Scientist: The target is a helix-turn-helix transcriptional regulator from Clostridioides difficile.

Target sequence: NGYKRQHVLYAWRNNMEYKKQLFVDIGKRLKICRNELNLTQEEFAEILGISLTYYGQIERGMNGPSLEKILLLYLKLNIDPTYLITGKVFYNLDVDVLLENCQSDKKHAFEQLIKNAINLLK

Starting minibinder sequence: SDEDERVRREVVAQFRGMSPEDQRETARLAERALGRLSRQIRRSRDRDERRVLQALYNALVAVIKASQ

Predicted starting complex, target first:
């Protein structure tokens, strides 16, 4: 029981520390996305339906956006939730673009090769 | 990295399991794809994106070599 109690306390502290860093990283990425869109903090707050003060707290990493707000950022501004949460950019290679619209009735094997390679690289 | 090398080996293994007809067409299409990938790699500003594109490029080069 002492072992289980100490393990729970360790996990709890790590979750709080991880949560704080997560919010800081999300806030930084939000600021980057906002600047790339040439939008003000007030305009972002309006889109999210929250106060300017609260949005400012999110950008500074003092709070995190809810899942609903992350969804709104995606739907209204095309901000990728995977990038926002993890910092990683997943891009989807379109085989037709990769082949520059080359028409081949036997490209299925190549398409599967590319899709499998990309999946292994995730 | 070791993971990128594993991807290259897996892609070549998949290629070698194809019919001869699929191998010929796949190698031909891989050659066309290299030009596009090279341009994307040069234009990419994201280190993680460049790694993925470069790993794919290297895997396709290995496929072309295996086809010869």
């Amino acid at each position: 029981n002492g072992y289980k109690r100490q393990h729970v306390l360790y996990a709890w502290r790590n979750n709080m520390e991880y949560k704080k860093q997560l919010f800081v990283d999300i806030g930084k990425r939000l600021k980057i996305c906002r600047n790339e869109l040439n939008l003000t903090q007030e305009e972002f707050a309006e889109i999210l339906g929250i106060s300017l003060t609260y949005y400012g707290q999110i950008e500074r990493g003092m709070n995190g956006p809810s899942l609903e707000k992350i969804l709104l950022l995606y739907l209204k501004l095309n901000i990728d939730p995977t990038y926002l949460i993890t910092g990683k950019v997943f891009y989807n290679l379109d085989v037709d673009v990769l082949l520059e619209n080359c028409q081949s009735d036997k490209k299925h094997a190549f398409e599967q090769l590319i899709k499998n390679a990309i999946n292994l690289l995730k | 990295s070791d993971e990128d090398e594993r991807v290259r080996r897996e892609v070549v293994a998949q290629f070698r399991g194809m019919s001869p007809e699929d191998q010929r067409e796949t190698a031909r299409l891989a050659e066309r794809a290299l030009g596009r990938l090279s341009r994307q790699i040069r234009r990419s500003r994201d280190r993680d994106e460049r790694r993925v594109l470069q790993a794919l490029y290297n895997a396709l080069v290995a496929v072309i070599k295996a086809s010869q």

Every structure and outcome here is computed rather than measured.

How does R36T/Q40M alter the binder's interaction with the target?

Colleague: The predicted interaction is enhanced, and this variant becomes the running best. In binder helix 2, R36 lies against target V97 and L98. The shorter threonine keeps the L98 contact and hydrogen bonds to both the L98 backbone and target E100. Binder M40 only grazes target L93 and L98. The new bonds may help, but this comparison cannot separate the two substitutions.

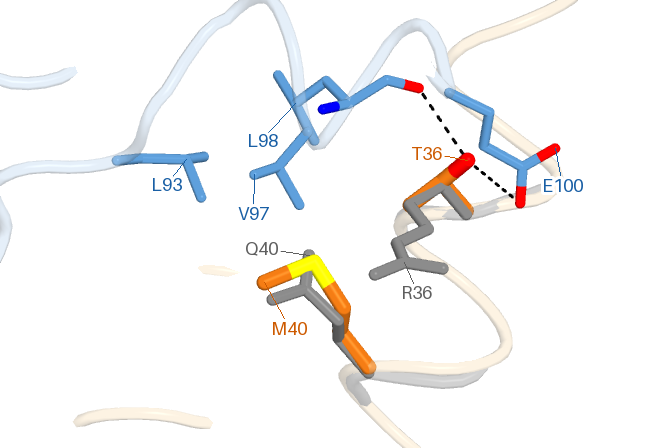
R36T/Q40M with target L93, V97, L98 and E100, showing old side chains in gray, new ones in orange and target residues in blue. Only one of the repeated predictions is pictured each time, with dashes for its possible hydrogen bonds; the text goes by what most predictions agree on, which may be fewer bonds.

Scientist: Is the E10D variant predicted to be the better binder?

Colleague: No, it is predicted to be comparable, so E10 stays. Either acid at this helix 1 position rests against target L120, and that contact apparently tolerates a side chain one carbon shorter.

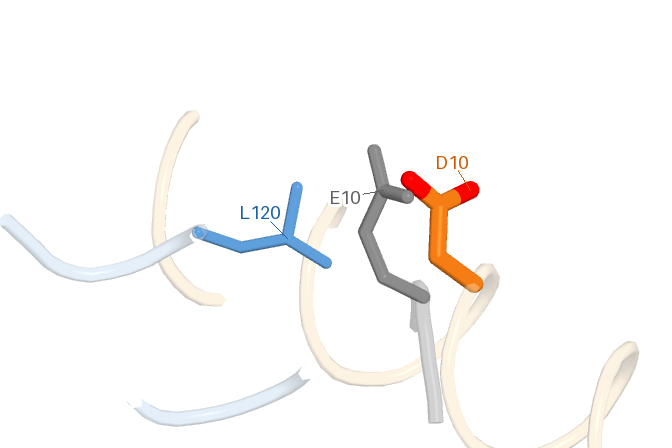
E10D beside target L120.

Scientist: Does D46N/E49S disrupt association with the target?

Colleague: No, predicted association is essentially unaffected, and the pair is not kept. In the binder's loop, N46 settles against target Y83, which D46 only brushes. In helix 3, position 49 trades target V89 for F90. Binder D48 gains a hydrogen bond to Y83 and binder R50 a salt bridge to target E36, without net benefit.

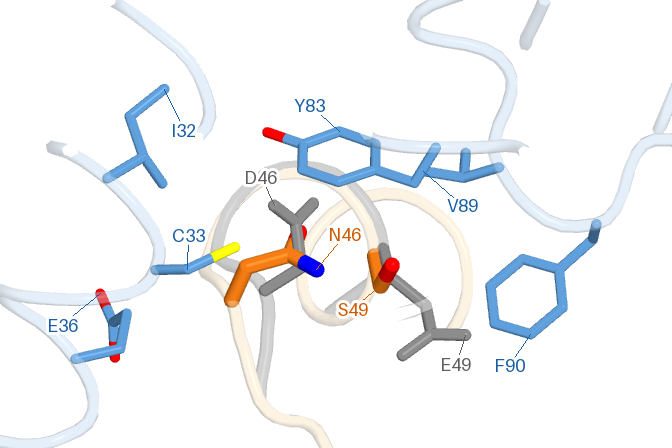
D46N/E49S with target Y83, V89 and F90.

Scientist: Summarise the binding consequence of E21L/A33L.

Colleague: Binding is predicted to be reduced, so neither helix 2 substitution is kept. Binder E21 forms a salt bridge with target K106, whereas leucine finds no lasting partner. Binder L33 reaches target L98, F110 and I114, more than alanine manages. The lost charge pair or crowding by the larger side chain could outweigh that added packing.

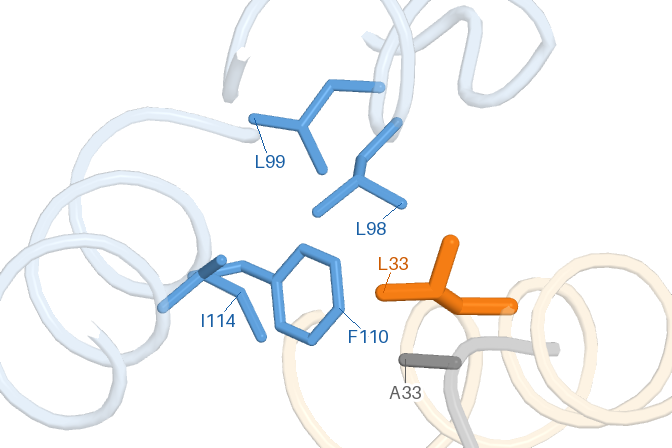
A33L among target L98, L99, F110 and I114.

Scientist: How does R45F alter the interaction?

Colleague: It leaves the modelled interaction about the same, and R45 stays. This loop arginine hardly reaches the target. Phenylalanine lies against target K28, R29, I32 and G87, with a hydrogen bond between its backbone and that of G87. The contacts do not explain why this brings no gain.

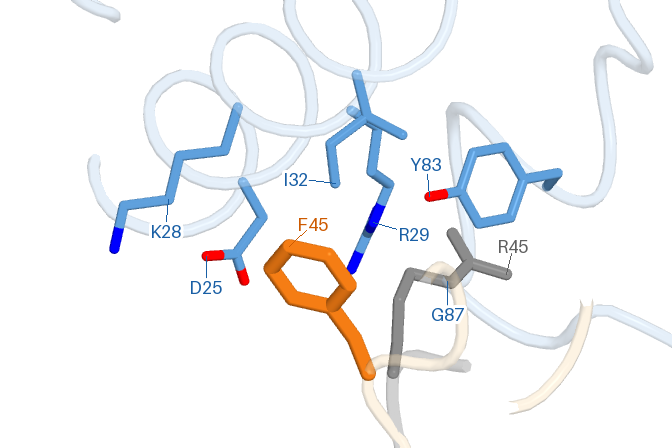
R45F with target K28, R29, I32 and G87.

Scientist: Is T36V/L60F predicted to bind better?

Colleague: No, it is predicted to be worse, and the running best stands. Valine resembles threonine in shape and still touches target L98, but without the hydroxyl it loses the hydrogen bonds to the L98 backbone and target E100. In binder helix 3, F60 meets the same target residues as leucine, F110 and I114. The missing bonds are a plausible cause, though the bulkier ring may contribute.

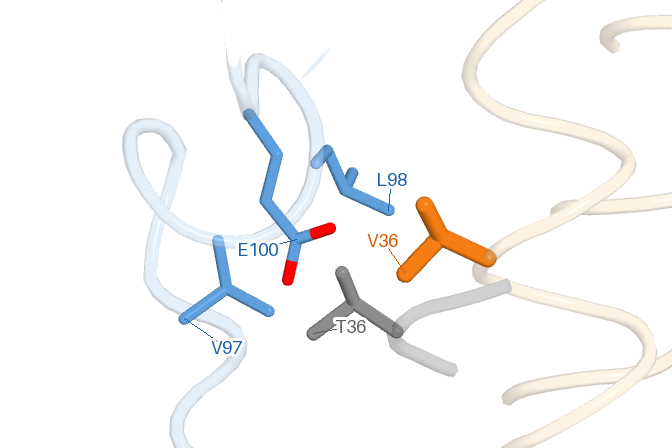
T36V beside target V97, L98 and E100.

Scientist: Does R6I/R51I disrupt association?

Colleague: No, association is predicted to be much the same, and both arginines stay. Binder R6 in helix 1 and R51 in helix 3 only skim target L120 and L121, respectively. Neither isoleucine makes a stable contact, so the added hydrophobic surface seems to go unused.

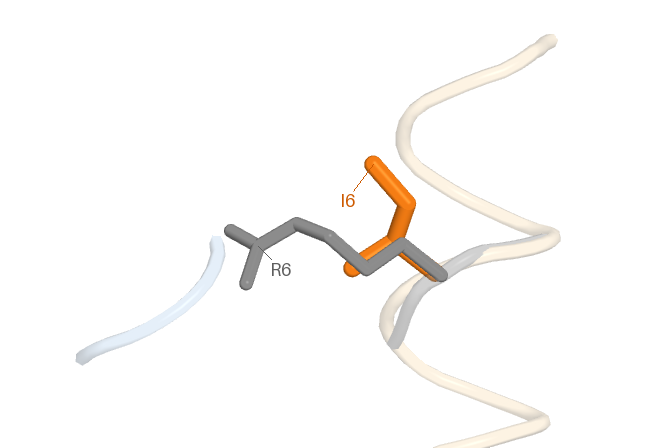
R6I, with no target residue near enough to draw.

Scientist: What is the binding consequence of E25H/T26R?

Colleague: Predicted binding is greatly reduced, and the variant is dropped. In binder helix 2, E25 hydrogen bonds to target S104 and lies against K106, while T26 touches target F110. The variant cannot be placed reliably, so its contacts are unknown. Removing an acid and adding arginine near target K106 and K107 might cause repulsion, but neither substitution is isolated.

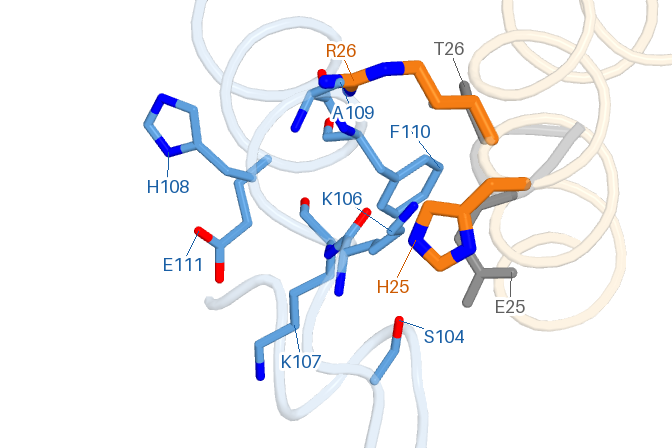
E25H/T26R with target S104, K106, K107 and F110.

Scientist: How does V7F/R28F change the interaction?

Colleague: The predicted interaction is about unaltered, so neither is kept. In binder helix 1, F7 adds target A117 to valine's contacts with L120 and L121, but binder V11 loses A117, which suggests a mere exchange. In helix 2, R28 grazes the target loop from C102 to S104, and F28 has no consistent partner.

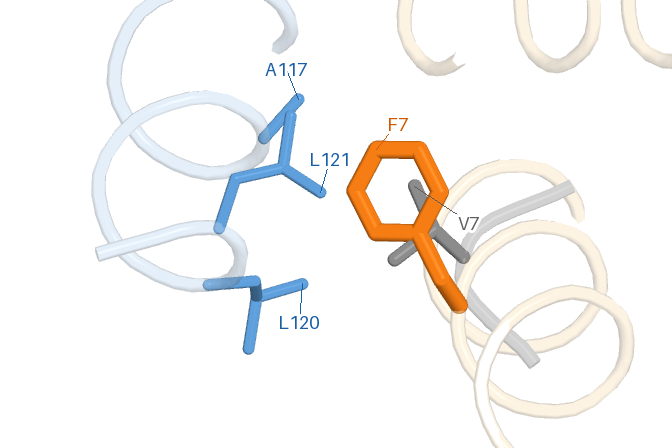
V7F with target A117, L120 and L121.

Scientist: Is R6L/A30G predicted to be the better binder?

Colleague: No, it is predicted to be comparable, and the running best is unchanged. Binder L6 loses arginine's faint contact with target L120. Position 30 in helix 2 only brushes target F110 as either alanine or glycine, so there seems little packing to lose.

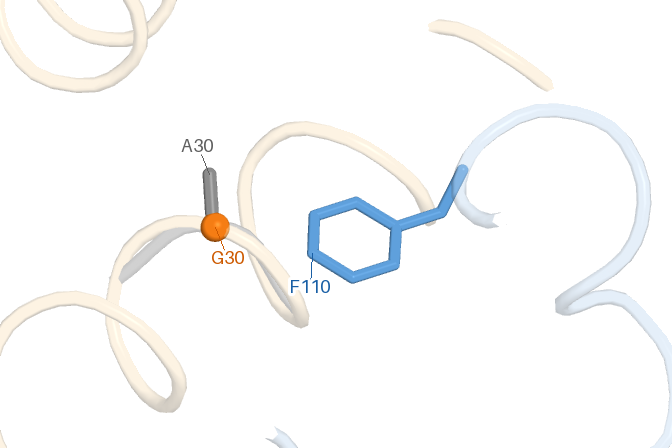
A30G beside target F110.

Scientist: Does V52N disrupt association?

Colleague: No, association is predicted to be promoted, and V52N joins the running best. In binder helix 3, valine rests on target L121, while asparagine lies against target F90 and hydrogen bonds to Y91. Binder M40 also gains target V89, and binder R43 forms a salt bridge with target E36. The amide may help seat this part of the binder along the target loop.

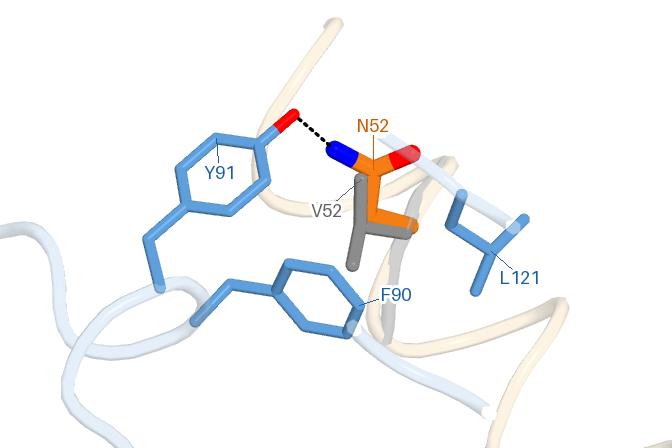
V52N with target F90, Y91 and L121.

Scientist: Summarise what Q14M does to binding.

Colleague: It reduces predicted binding, so Q14 stays. This helix 1 glutamine touches target L113 and N116 and hydrogen bonds to N116. Methionine keeps the packing and adds target Q112, but loses that bond. The amide pairing appears to be worth more than the extra contact.

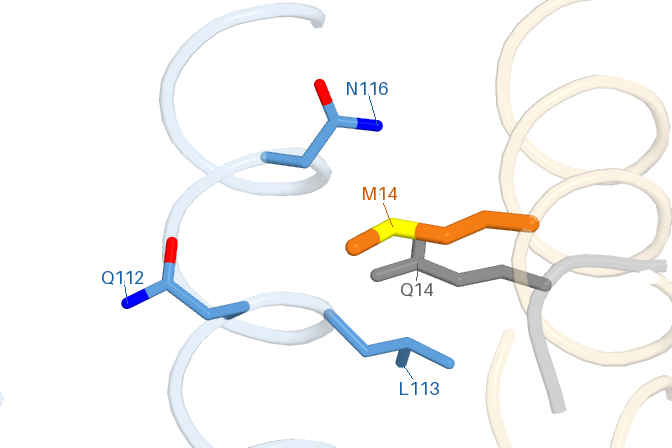
Q14M with target Q112, L113 and N116.

Scientist: How does L37Y/R43M alter the interaction?

Colleague: The modelled interaction is diminished, and both helix 2 substitutions are discarded. Binder Y37 touches target L98, as leucine does. Binder M43 preserves arginine's packing against target I32 and Y83 but loses its salt bridge to target E36. That loss may matter, although binder R42 picks up a bridge to E36, and tyrosine's bulk could also be responsible.

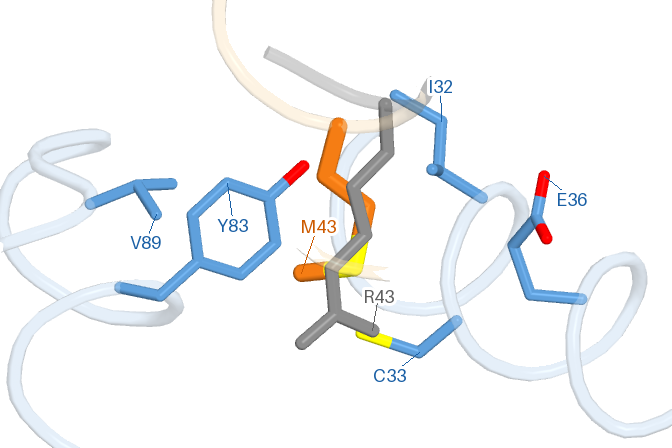
R43M with target I32, E36 and Y83.

Scientist: Is F15K predicted to bind better?

Colleague: No, it is predicted to be far worse, and F15 stays. This helix 1 residue scarcely touches target L113, yet the lysine variant has no dependable placement on the target. Direct contacts do not explain that. Perhaps the ring supports the binder's own hydrophobic core, where a charge would be costly.

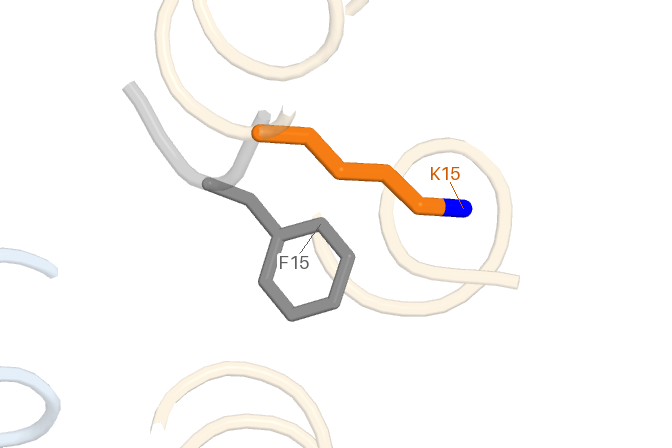
F15K, with no target residue near enough to draw.

Scientist: Does E21R/L56R disrupt association?

Colleague: Yes, predicted association is severely disrupted, and neither is kept. Binder E21 pairs with target K106, and L56 in helix 3 sits against target F90 and I114. The variant's position is too uncertain to assign contacts. One arginine would presumably face a like charge and the other a hydrophobic patch, so either could do the damage.

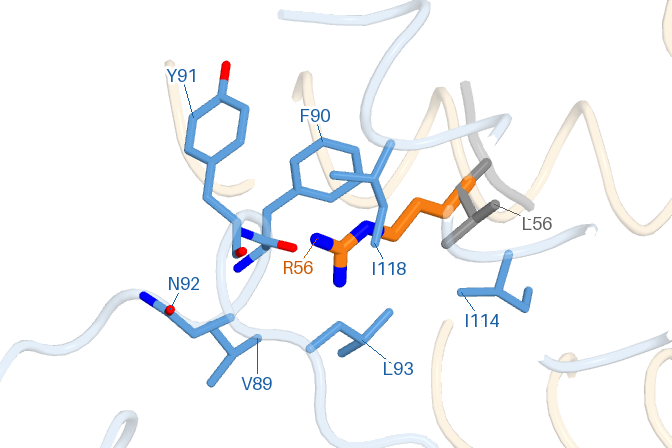
L56R with target F90, L93, I114 and I118.

Scientist: What is the binding consequence of T26M/A55G?

Colleague: Binding is predicted to be enhanced, and both enter the running best. Binder T26 touches only target F110, whereas the longer, flexible methionine spans K106, A109 and F110. In helix 3, G55 gives up most of alanine's contact with target L121. Binder R28 gains a hydrogen bond to the target Q103 backbone, while binder E21 loses its salt bridge. Methionine's wider reach is a plausible explanation, but its share cannot be separated from glycine's.

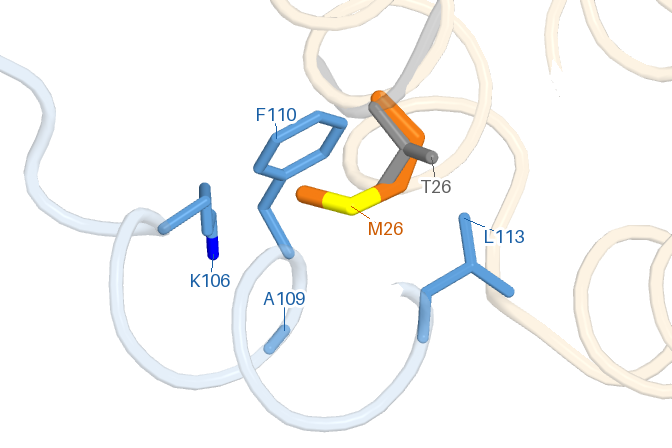
T26M with target K106, A109, F110 and L113.

Scientist: How does A30T alter the interaction?

Colleague: The predicted interaction is essentially unaltered, so A30 stays. Threonine, like alanine and glycine here, only grazes target F110. This position seems indifferent among these small side chains.

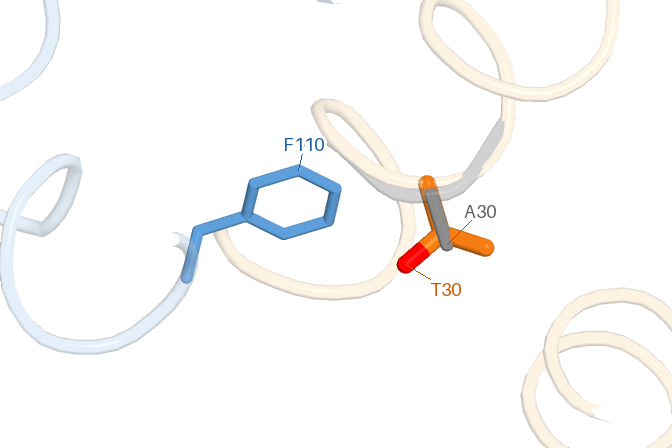
A30T beside target F110.

Scientist: Is R6F predicted to be the better binder?

Colleague: No, it is predicted to be far worse, and R6 stays. Both side chains merely brush target L120. Binder R32 loses a salt bridge to target E100 elsewhere, but the local contacts do not explain so large a drop. Variants carrying isoleucine or leucine here are comparable, so losing the charge is unlikely to be the whole reason.

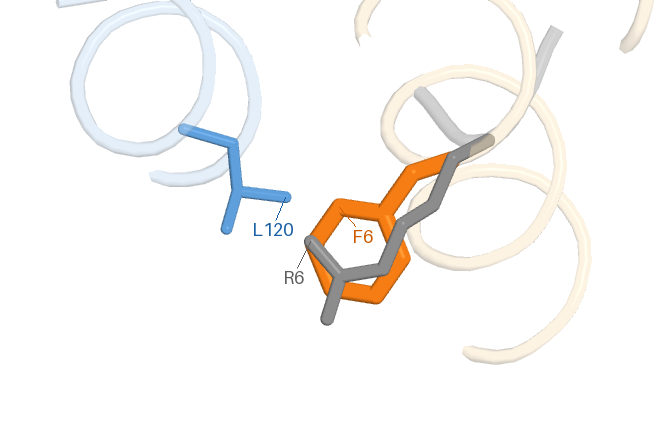
R6F beside target L120.

Scientist: Does M40Q disrupt association?

Colleague: Yes, it is predicted to disrupt association severely, so M40 stays. Methionine nestles against target V89 and L93, while glutamine only skims L93 and L98. The salt bridge from binder R43 to target E36 also disappears. Restoring the starting residue alone isolates methionine's value in this design, probably because its nonpolar side chain suits that hydrophobic patch.

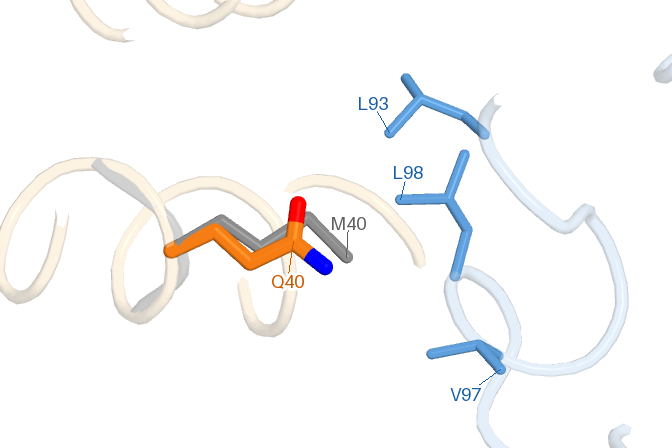
M40Q with target L93, V97 and L98.

Scientist: Which design is best overall?

Colleague: The one carrying T26M/R36T/Q40M/V52N/A55G. It is predicted to bind far better than the start, and its interface is modelled with confidence.

Final sequence: SDEDERVRREVVAQFRGMSPEDQREMARLAERALGTLSRMIRRSRDRDERRNLQGLYNALVAVIKASQ

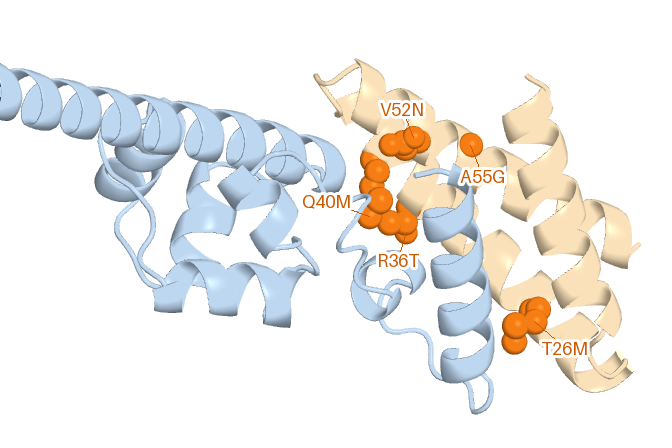
The final complex, with the target pale blue, the binder pale orange and side chains that differ from the start as orange spheres.

Scientist: What does this target want from a binder?

Colleague: The predictions favor hydrophobic packing accompanied by well-placed polar groups, with binder helix 2 carrying much of the interface. The clearest case is methionine at 40, against target V89 and L93. Binder M26, L29 and A33 cover target F110, and T36 offers a hydroxyl to the target L98 backbone, though the evidence for M26 and T36 comes from paired substitutions.

In helix 1, they favor an amide at 14 for target N116 and keeping F15, while binder V7 and V11 cover target L113, A117, L120 and L121. In helix 3, they favor asparagine at 52 beside target F90, with leucines at 56 and 60 against target I114. Charges are complementary in the final model: binder D22 and D46 meet target K106 and K88, binder R32 and R39 meet target E100, and binder R43 meets target E36.

The predictions argue against lysine at binder position 15, phenylalanine at 6, methionine at 14 and glutamine at 40. Paired substitutions also suggest avoiding arginine at 21, 26 and 56, and extra bulk at 33, 37 and 60. Added contacts alone often leave predicted binding no better, so a design is more likely to be favored when each side chain matches the chemistry it faces.